# Designing a minibinder against Protein Syd

A methionine sits on a helix of Protein Syd from Pseudoalteromonas, with a leucine beside it and a lysine one turn away. This helix runs through the site that our 65-residue, four-helix binder covers.

Target sequence: MAVQQVLKQLLNQWHEKAVNHTGSEPLIEHDEQWPSPCENMSSLNEGLVQWQHVERTEQGDLTQLADALELTFHPSINAFYGAFYSNNVPVTSHFGQFELLQAWNEDDFERLQQNITGHILMKRKLKQPPTIFIGLTEEEDLLLTLDCTSGDVCLEYVGKKPHKVLTHDLAEFLEYCTAEYRY

Starting binder: VSQEAIEFFRDFEEKYGVPADRFRELFPEQFDNLAEAFKERLGNDRYTDRDLLRYIVDDWAEGRR

Modelled complex:
């Protein structure tokens, strides 16, 4: 199954669990300086707004960034970050618990590109393979990353090269995941 | 784009192989922000390379600033 398809299933699953748990659409604090297509503005009340993930009508594109860094990004990278706007999604799997990272709006997708660049520049300085962080783990310094070349899903401590490959395919990794509503 | 940011990335490019001119042209605001964060932390005895990487992760994962 394609990365976008499995990620959509996880985002839908989380949304269904949130609605089932609370009896309504999930709420988030509205920031007037950081609006998102995810927000239902008609629901704005006392600083809170209902939200859900949105599939982008024009997919975000990281290939110009890759070209600027003289890299080719594995297609899974753009499929993971370019397909949706959403809040981060907590998941569980037999590999452990993760918080999968997502862009909230277009400005956030631009900020993502700054952080990807900073990370890759430091990996070059340290002579480590280029990776992109896609999730947080329960362990403070342990990141879930994608290898830019292979698309391998890896575990990586901050400042160290990847030490473990979980899967060779991001869609396969996401198929092992179940969305978790944590309230 | 500040002259300090331009000079920083040229030095970084020489050492680590980044074509700073192309990145600056396409991503001028990101270029300035990174140059400031890197200069502040790579030239400072209080910060290690790990600390800068930690900052980058935290800035993405936690931050709308």
């Amino acid at each position: 199954m394609a990365v976008q398809q499995v990620l959509k299933q996880l985002l839908n699953q989380w949304h269904e669990k949130a609605v089932n748990h609370t009896g309504s659409e999930p709420l988030i604090e509205h920031d007037e300086q950081w609006p998102s297509p995810c927000e239902n503005m008609s629901s704005l009340n006392e600083g809170l707004v209902q939200w859900q993930h949105v599939e982008r009508t024009e997919q975000g594109d990281l290939t110009q960034l890759a070209d600027a860094l003289e890299l080719t990004f594995h297609p899974s990278i753009n499929a993971f970050y370019g397909a949706f706007y959403s809040n981060n999604v907590p998941v569980t799997s037999h590999f452990g618990q993760f918080e999968l990272l997502q862009a909230w709006n277009e400005d956030d997708f631009e900020r993502l590109q700054q952080n990807i660049t900073g990370h890759i520049l430091m990996k070059r300085k340290l002579k480590q393979p280029p990776t992109i962080f896609i999730g947080l783990t329960e362990e403070e310094d342990l990141l879930l990353t994608l290898d830019c070349t292979s698309g391998d899903v890896c575990l990586e401590y901050v400042g160290k090269k990847p030490h473990k490959v979980l899967t060779h395919d991001l869609a396969e990794f996401l198929e092992y995941c179940t969305a978790e509503y944590r309230y | 784009v500040s002259q300090e940011a331009i000079e920083f990335f040229r030095d970084f490019e020489e050492k680590y192989g980044v074509p700073a001119d192309r990145f600056r042209e396409l991503f001028p605001e990101q270029f300035d922000n990174l140059a400031e964060a890197f200069k502040e932390r790579l030239g400072n005895d209080r910060y290690t390379d790990r600390d800068l990487l930690r900052y980058i992760v935290d800035d993405w994962a936690e931050g709308r600033r």

All structures and outcomes here are computed predictions, untested by experiment. Each mutant is built from and compared with the baseline, the best design so far.

## F to Y at position 23, A to L at position 61

Together, these replacements yield a much looser predicted binder. In the baseline, F23 on binder helix 2 rests against target L65, A68 and T117, while A61 on helix 4 touches target L136. The mutant has no reliable pose. An added hydroxyl or a bulkier side chain may crowd these contacts, but we cannot tell which matters.

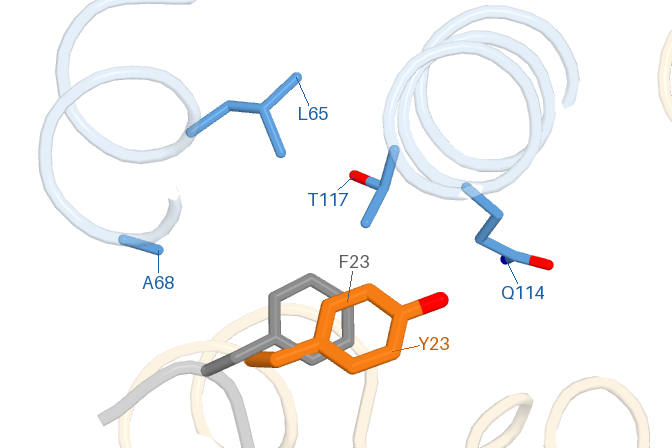
F to Y at position 23 near target L65, A68, Q114 and T117, with the old side chain gray, the new one orange and target residues blue. Each close-up shows one of several predicted models, with close polar atoms joined by dashes; the description keeps to bonds found in a majority of the models.

## V to E at position 18, I to H at position 56

Following these replacements, the binder is predicted to bind far more weakly. Its loop residue V18 lies against target L121, whereas glutamate only grazes target L69 and R124. On helix 4, histidine retains I56's contacts with target N115 and G118 but loses H119 and F133. Both changes put polar groups where hydrocarbon was packed, a plausible cost.

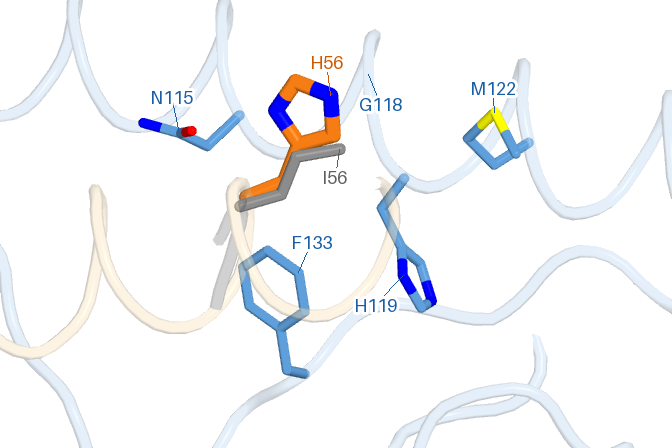
I to H at position 56, with target N115, G118, H119, M122 and F133.

## Y to I at position 16, G to S at position 63

The model says this pair greatly weakens the interface. Y16 on binder helix 1 leans on target K125, and G63 on helix 4 just brushes target R111. A ring can cover a lysine's hydrocarbon stem better than isoleucine, and glycine allows backbone shapes that serine resists. Either could matter, but the mutant's placement is too uncertain to tell.

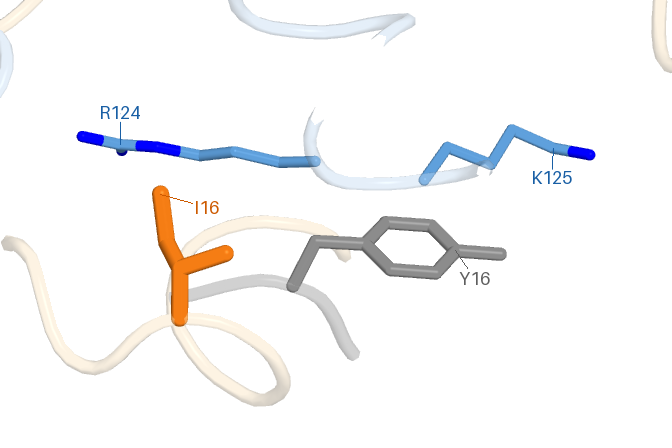
Y to I at position 16, laid onto the earlier design's pose, with target R124 and K125.

## L to I at position 52

With this replacement, predicted binding gets much worse. L52 on binder helix 4 packs against target M122, and the mutant finds no dependable pose. Isoleucine is just as large and hydrophobic, but it branches closer to the backbone and suits helices less well. Shape therefore seems to matter here.

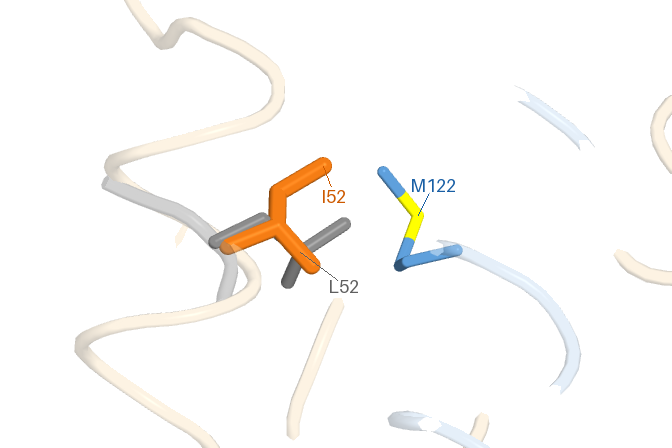
L to I at position 52, with target M122.

## V to E at position 18

Predicted affinity after this replacement alone turns out far lower. Binder V18 normally covers target L121, and with glutamate the model cannot place the binder convincingly. A charge probably sits poorly against that leucine. This replacement could account for the earlier paired result, so histidine's own effect at position 56 remains unknown.

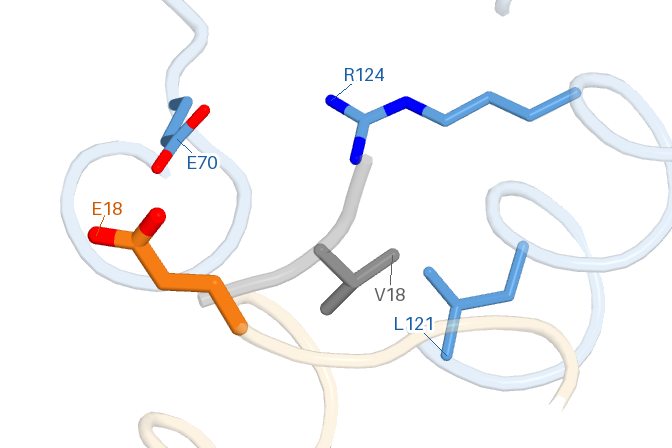
V to E at position 18, with target E70, L121 and R124.

## Q to M at position 30

This mutant is likely tighter than the baseline, by the model's estimate. Q30 on binder helix 3 packs only against target Q114, while methionine also reaches L65, Q113 and T117. Its flexible, nonpolar chain appears to fill the space between target helices. Nearby, binder F27 gains target A68, although F23 loses target L65. M30 is carried forward.

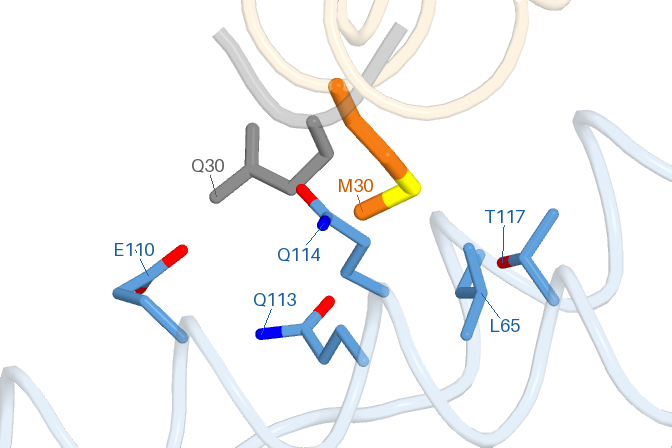
Q to M at position 30, with target L65, E110, Q113, Q114 and T117.

## L to G at position 42, R to Y at position 54

Applied together, these replacements give a much looser modelled binder. L42 on binder helix 3 touches target M122 and K125. R54 on helix 4 forms a salt bridge with target D141, hydrogen-bonds to the E140 backbone and contacts V158. No trustworthy pose remains. Glycine removes a packing side chain and tyrosine removes a charge, so either could be responsible.

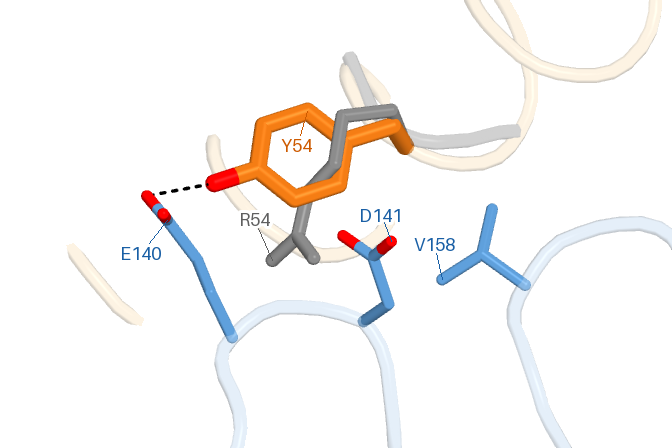
R to Y at position 54, with target E140, D141 and V158.

## F to R at position 12, L to M at position 42

After these replacements, the binder is expected to bind much more weakly. F12 on binder helix 1 covers target L121 and K125, but arginine makes no lasting contact. Methionine at 42 keeps target K125 and loses M122. Binder K15 also comes close to target K125. Lost packing and repulsion between positive charges are plausible causes, though neither replacement is isolated.

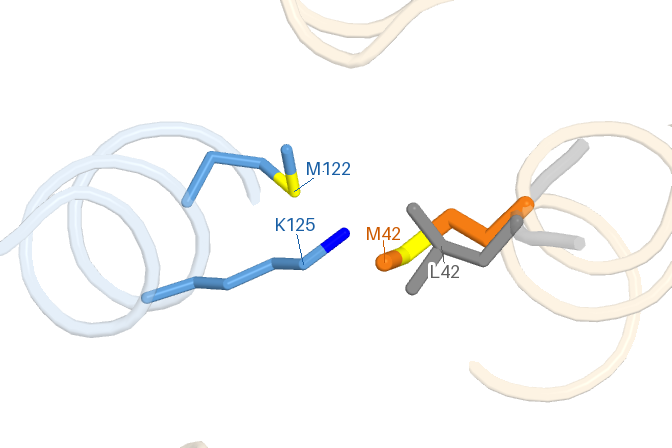
L to M at position 42, with target M122 and K125.

## L to S at position 53, W to Y at position 60

The model says this pair strengthens the interface. On binder helix 4, serine gives up L53's packing against target H119 and M122, leaving only glancing contacts. Tyrosine occupies much of W60's pocket, among target L101, R111, L112, N115 and F133, and adds hydrogen bonds to D108 and the Q102 backbone. These bonds may help, but the credit belongs to the pair. Both replacements join the baseline.

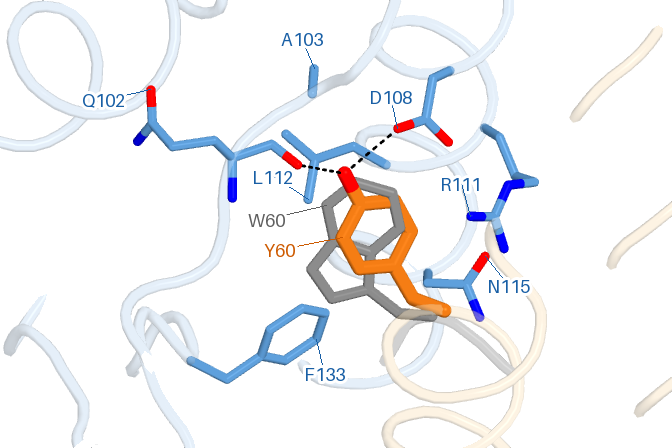
W to Y at position 60, with target Q102, A103, D108, R111, L112, N115 and F133.

## R to L at position 54

Here, computed binding gets worse. Binder R54 pairs with target D141, and leucine trades that salt bridge for packing against target V158. The nonpolar contact apparently cannot make up for the lost charge pair. Tyrosine also lacks the charge, which may have contributed to the earlier result at this position.

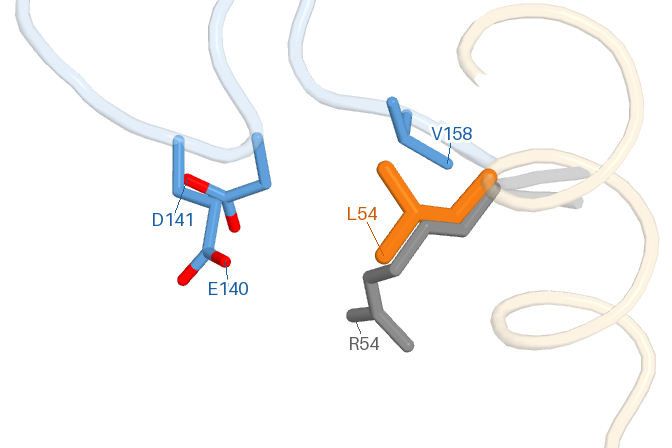
R to L at position 54, with target E140, D141 and V158.

## E to L at position 13

Predicted affinity following this replacement turns out higher. E13 on binder helix 1 has no stable target contact, whereas leucine settles against target L121. Binder V18 shifts from that leucine to target L69, and binder Y16 takes over G17's backbone hydrogen bond to target R124. Better nonpolar coverage of L121 probably explains the gain. L13 is carried forward.

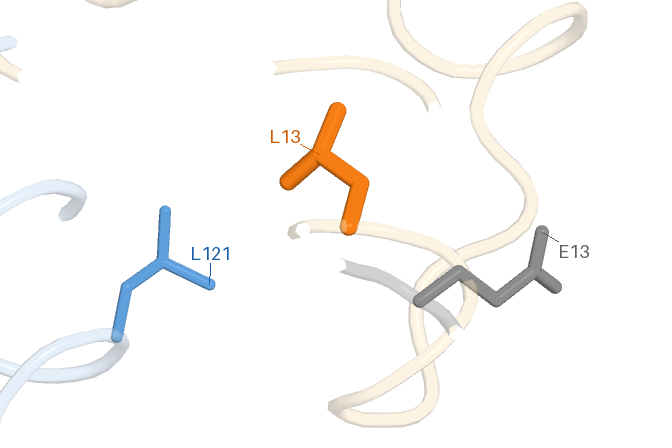
E to L at position 13, with target L121.

## L to I at position 34

The prediction puts this mutant roughly on par with the baseline. Both side chains pack against target Q114 and T117 from binder helix 3. The same replacement was costly at position 52, so tolerance for branching seems to depend on the surroundings. The baseline keeps L34.

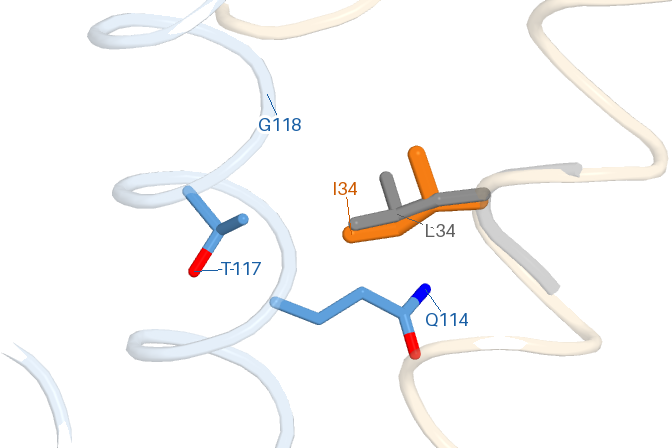
L to I at position 34, with target Q114, T117 and G118.

## Y to H at position 60

This replacement yields a binder predicted to be about equivalent to the baseline. The smaller ring still packs against target L112, N115 and F133. It loses tyrosine's hydrogen bonds to target D108 and Q102 and forms one with N115. Tyrosine's particular bonds thus appear replaceable, which cautions against crediting them for the earlier gain. Y60 stays.

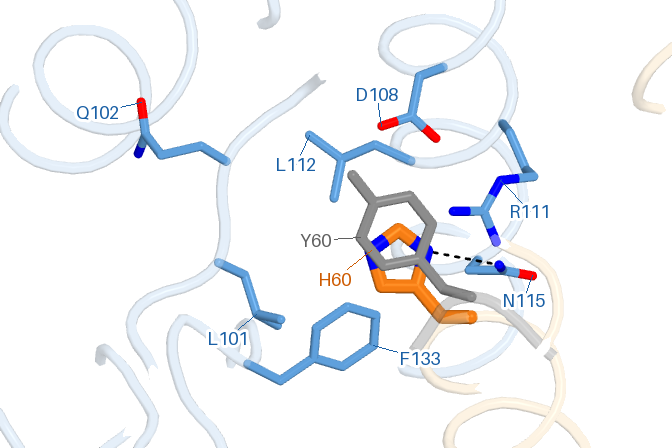
Y to H at position 60, with target L101, Q102, D108, R111, L112, N115 and F133.

## G to M at position 17, R to K at position 64

Following these replacements, modelled binding is far weaker. Binder G17 skims target L69, E70 and R124, while methionine holds no contact. In the binder's tail, lysine exchanges R64's packing on target W104 for hydrogen bonds to target N88 and the Q102 backbone. The salt bridge between binder R22 and target E70 disappears. The loop may need glycine's flexibility, but the two effects cannot be separated.

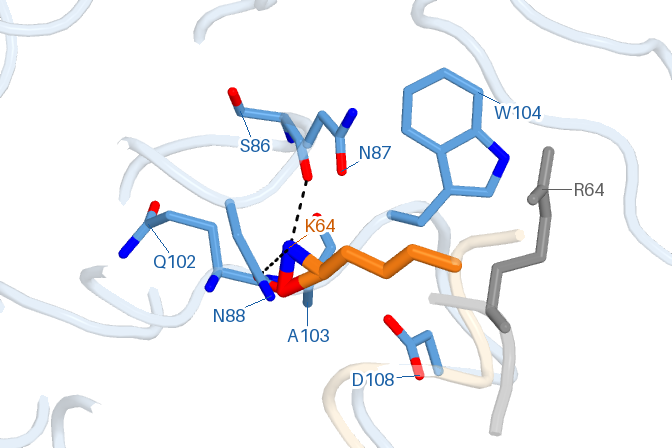
R to K at position 64, with target S86, N87, N88, Q102, A103, W104 and D108.

## R to E at position 65

The model says this replacement leaves interface strength about the same. The binder's last residue barely reaches target N87 as arginine and has no persistent contact as glutamate. Reversing a charge probably matters little at such a peripheral position. The baseline keeps R65.

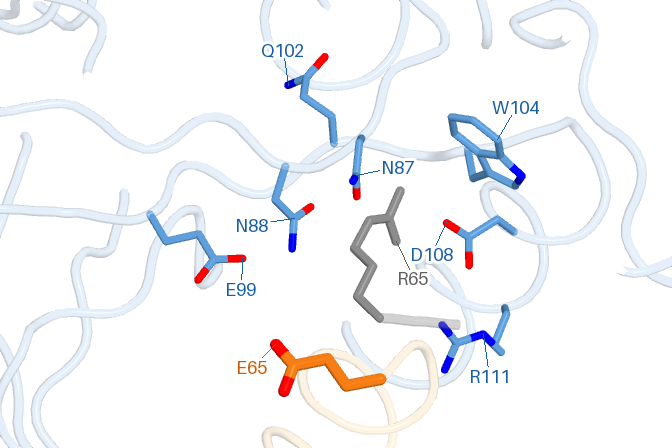
R to E at position 65, with target N87, N88, E99, Q102, W104, D108 and R111.

## The resulting design

The best design carries E to L at position 13, Q to M at position 30, L to S at position 53 and W to Y at position 60. It is predicted to bind far better than the start, with a confidently modelled interface.

Final binder: VSQEAIEFFRDFLEKYGVPADRFRELFPEMFDNLAEAFKERLGNDRYTDRDLSRYIVDDYAEGRR

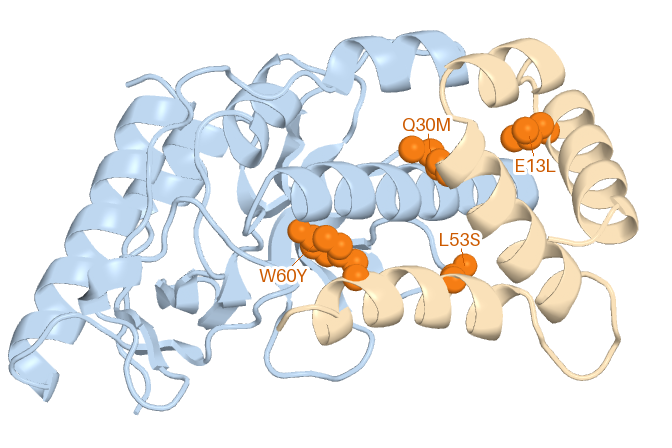
The final complex, with the target pale blue, the binder pale orange and side chains that differ from the start as orange spheres.

## What this target wants from a binder

The predictions favor nonpolar coverage of the target helix bearing L121 and M122. Binder F9, F12, L13 and F38 surround L121, while L52 meets M122. Methionine suits binder position 30, beside target L65 and T117, and position 34 accepts leucine or isoleucine.

Along binder helix 4, the predictions favor arginine at 54, facing target D141, and a ring at 60, against target L112, N115 and F133. Tyrosine and histidine do about equally well there, with serine at 53.

They argue against glutamate at binder position 18, isoleucine at 52 and leucine at 54. Other unfavorable replacements appear only in pairs, so the case against each is less certain. Charge at the binder's last position seems to matter little.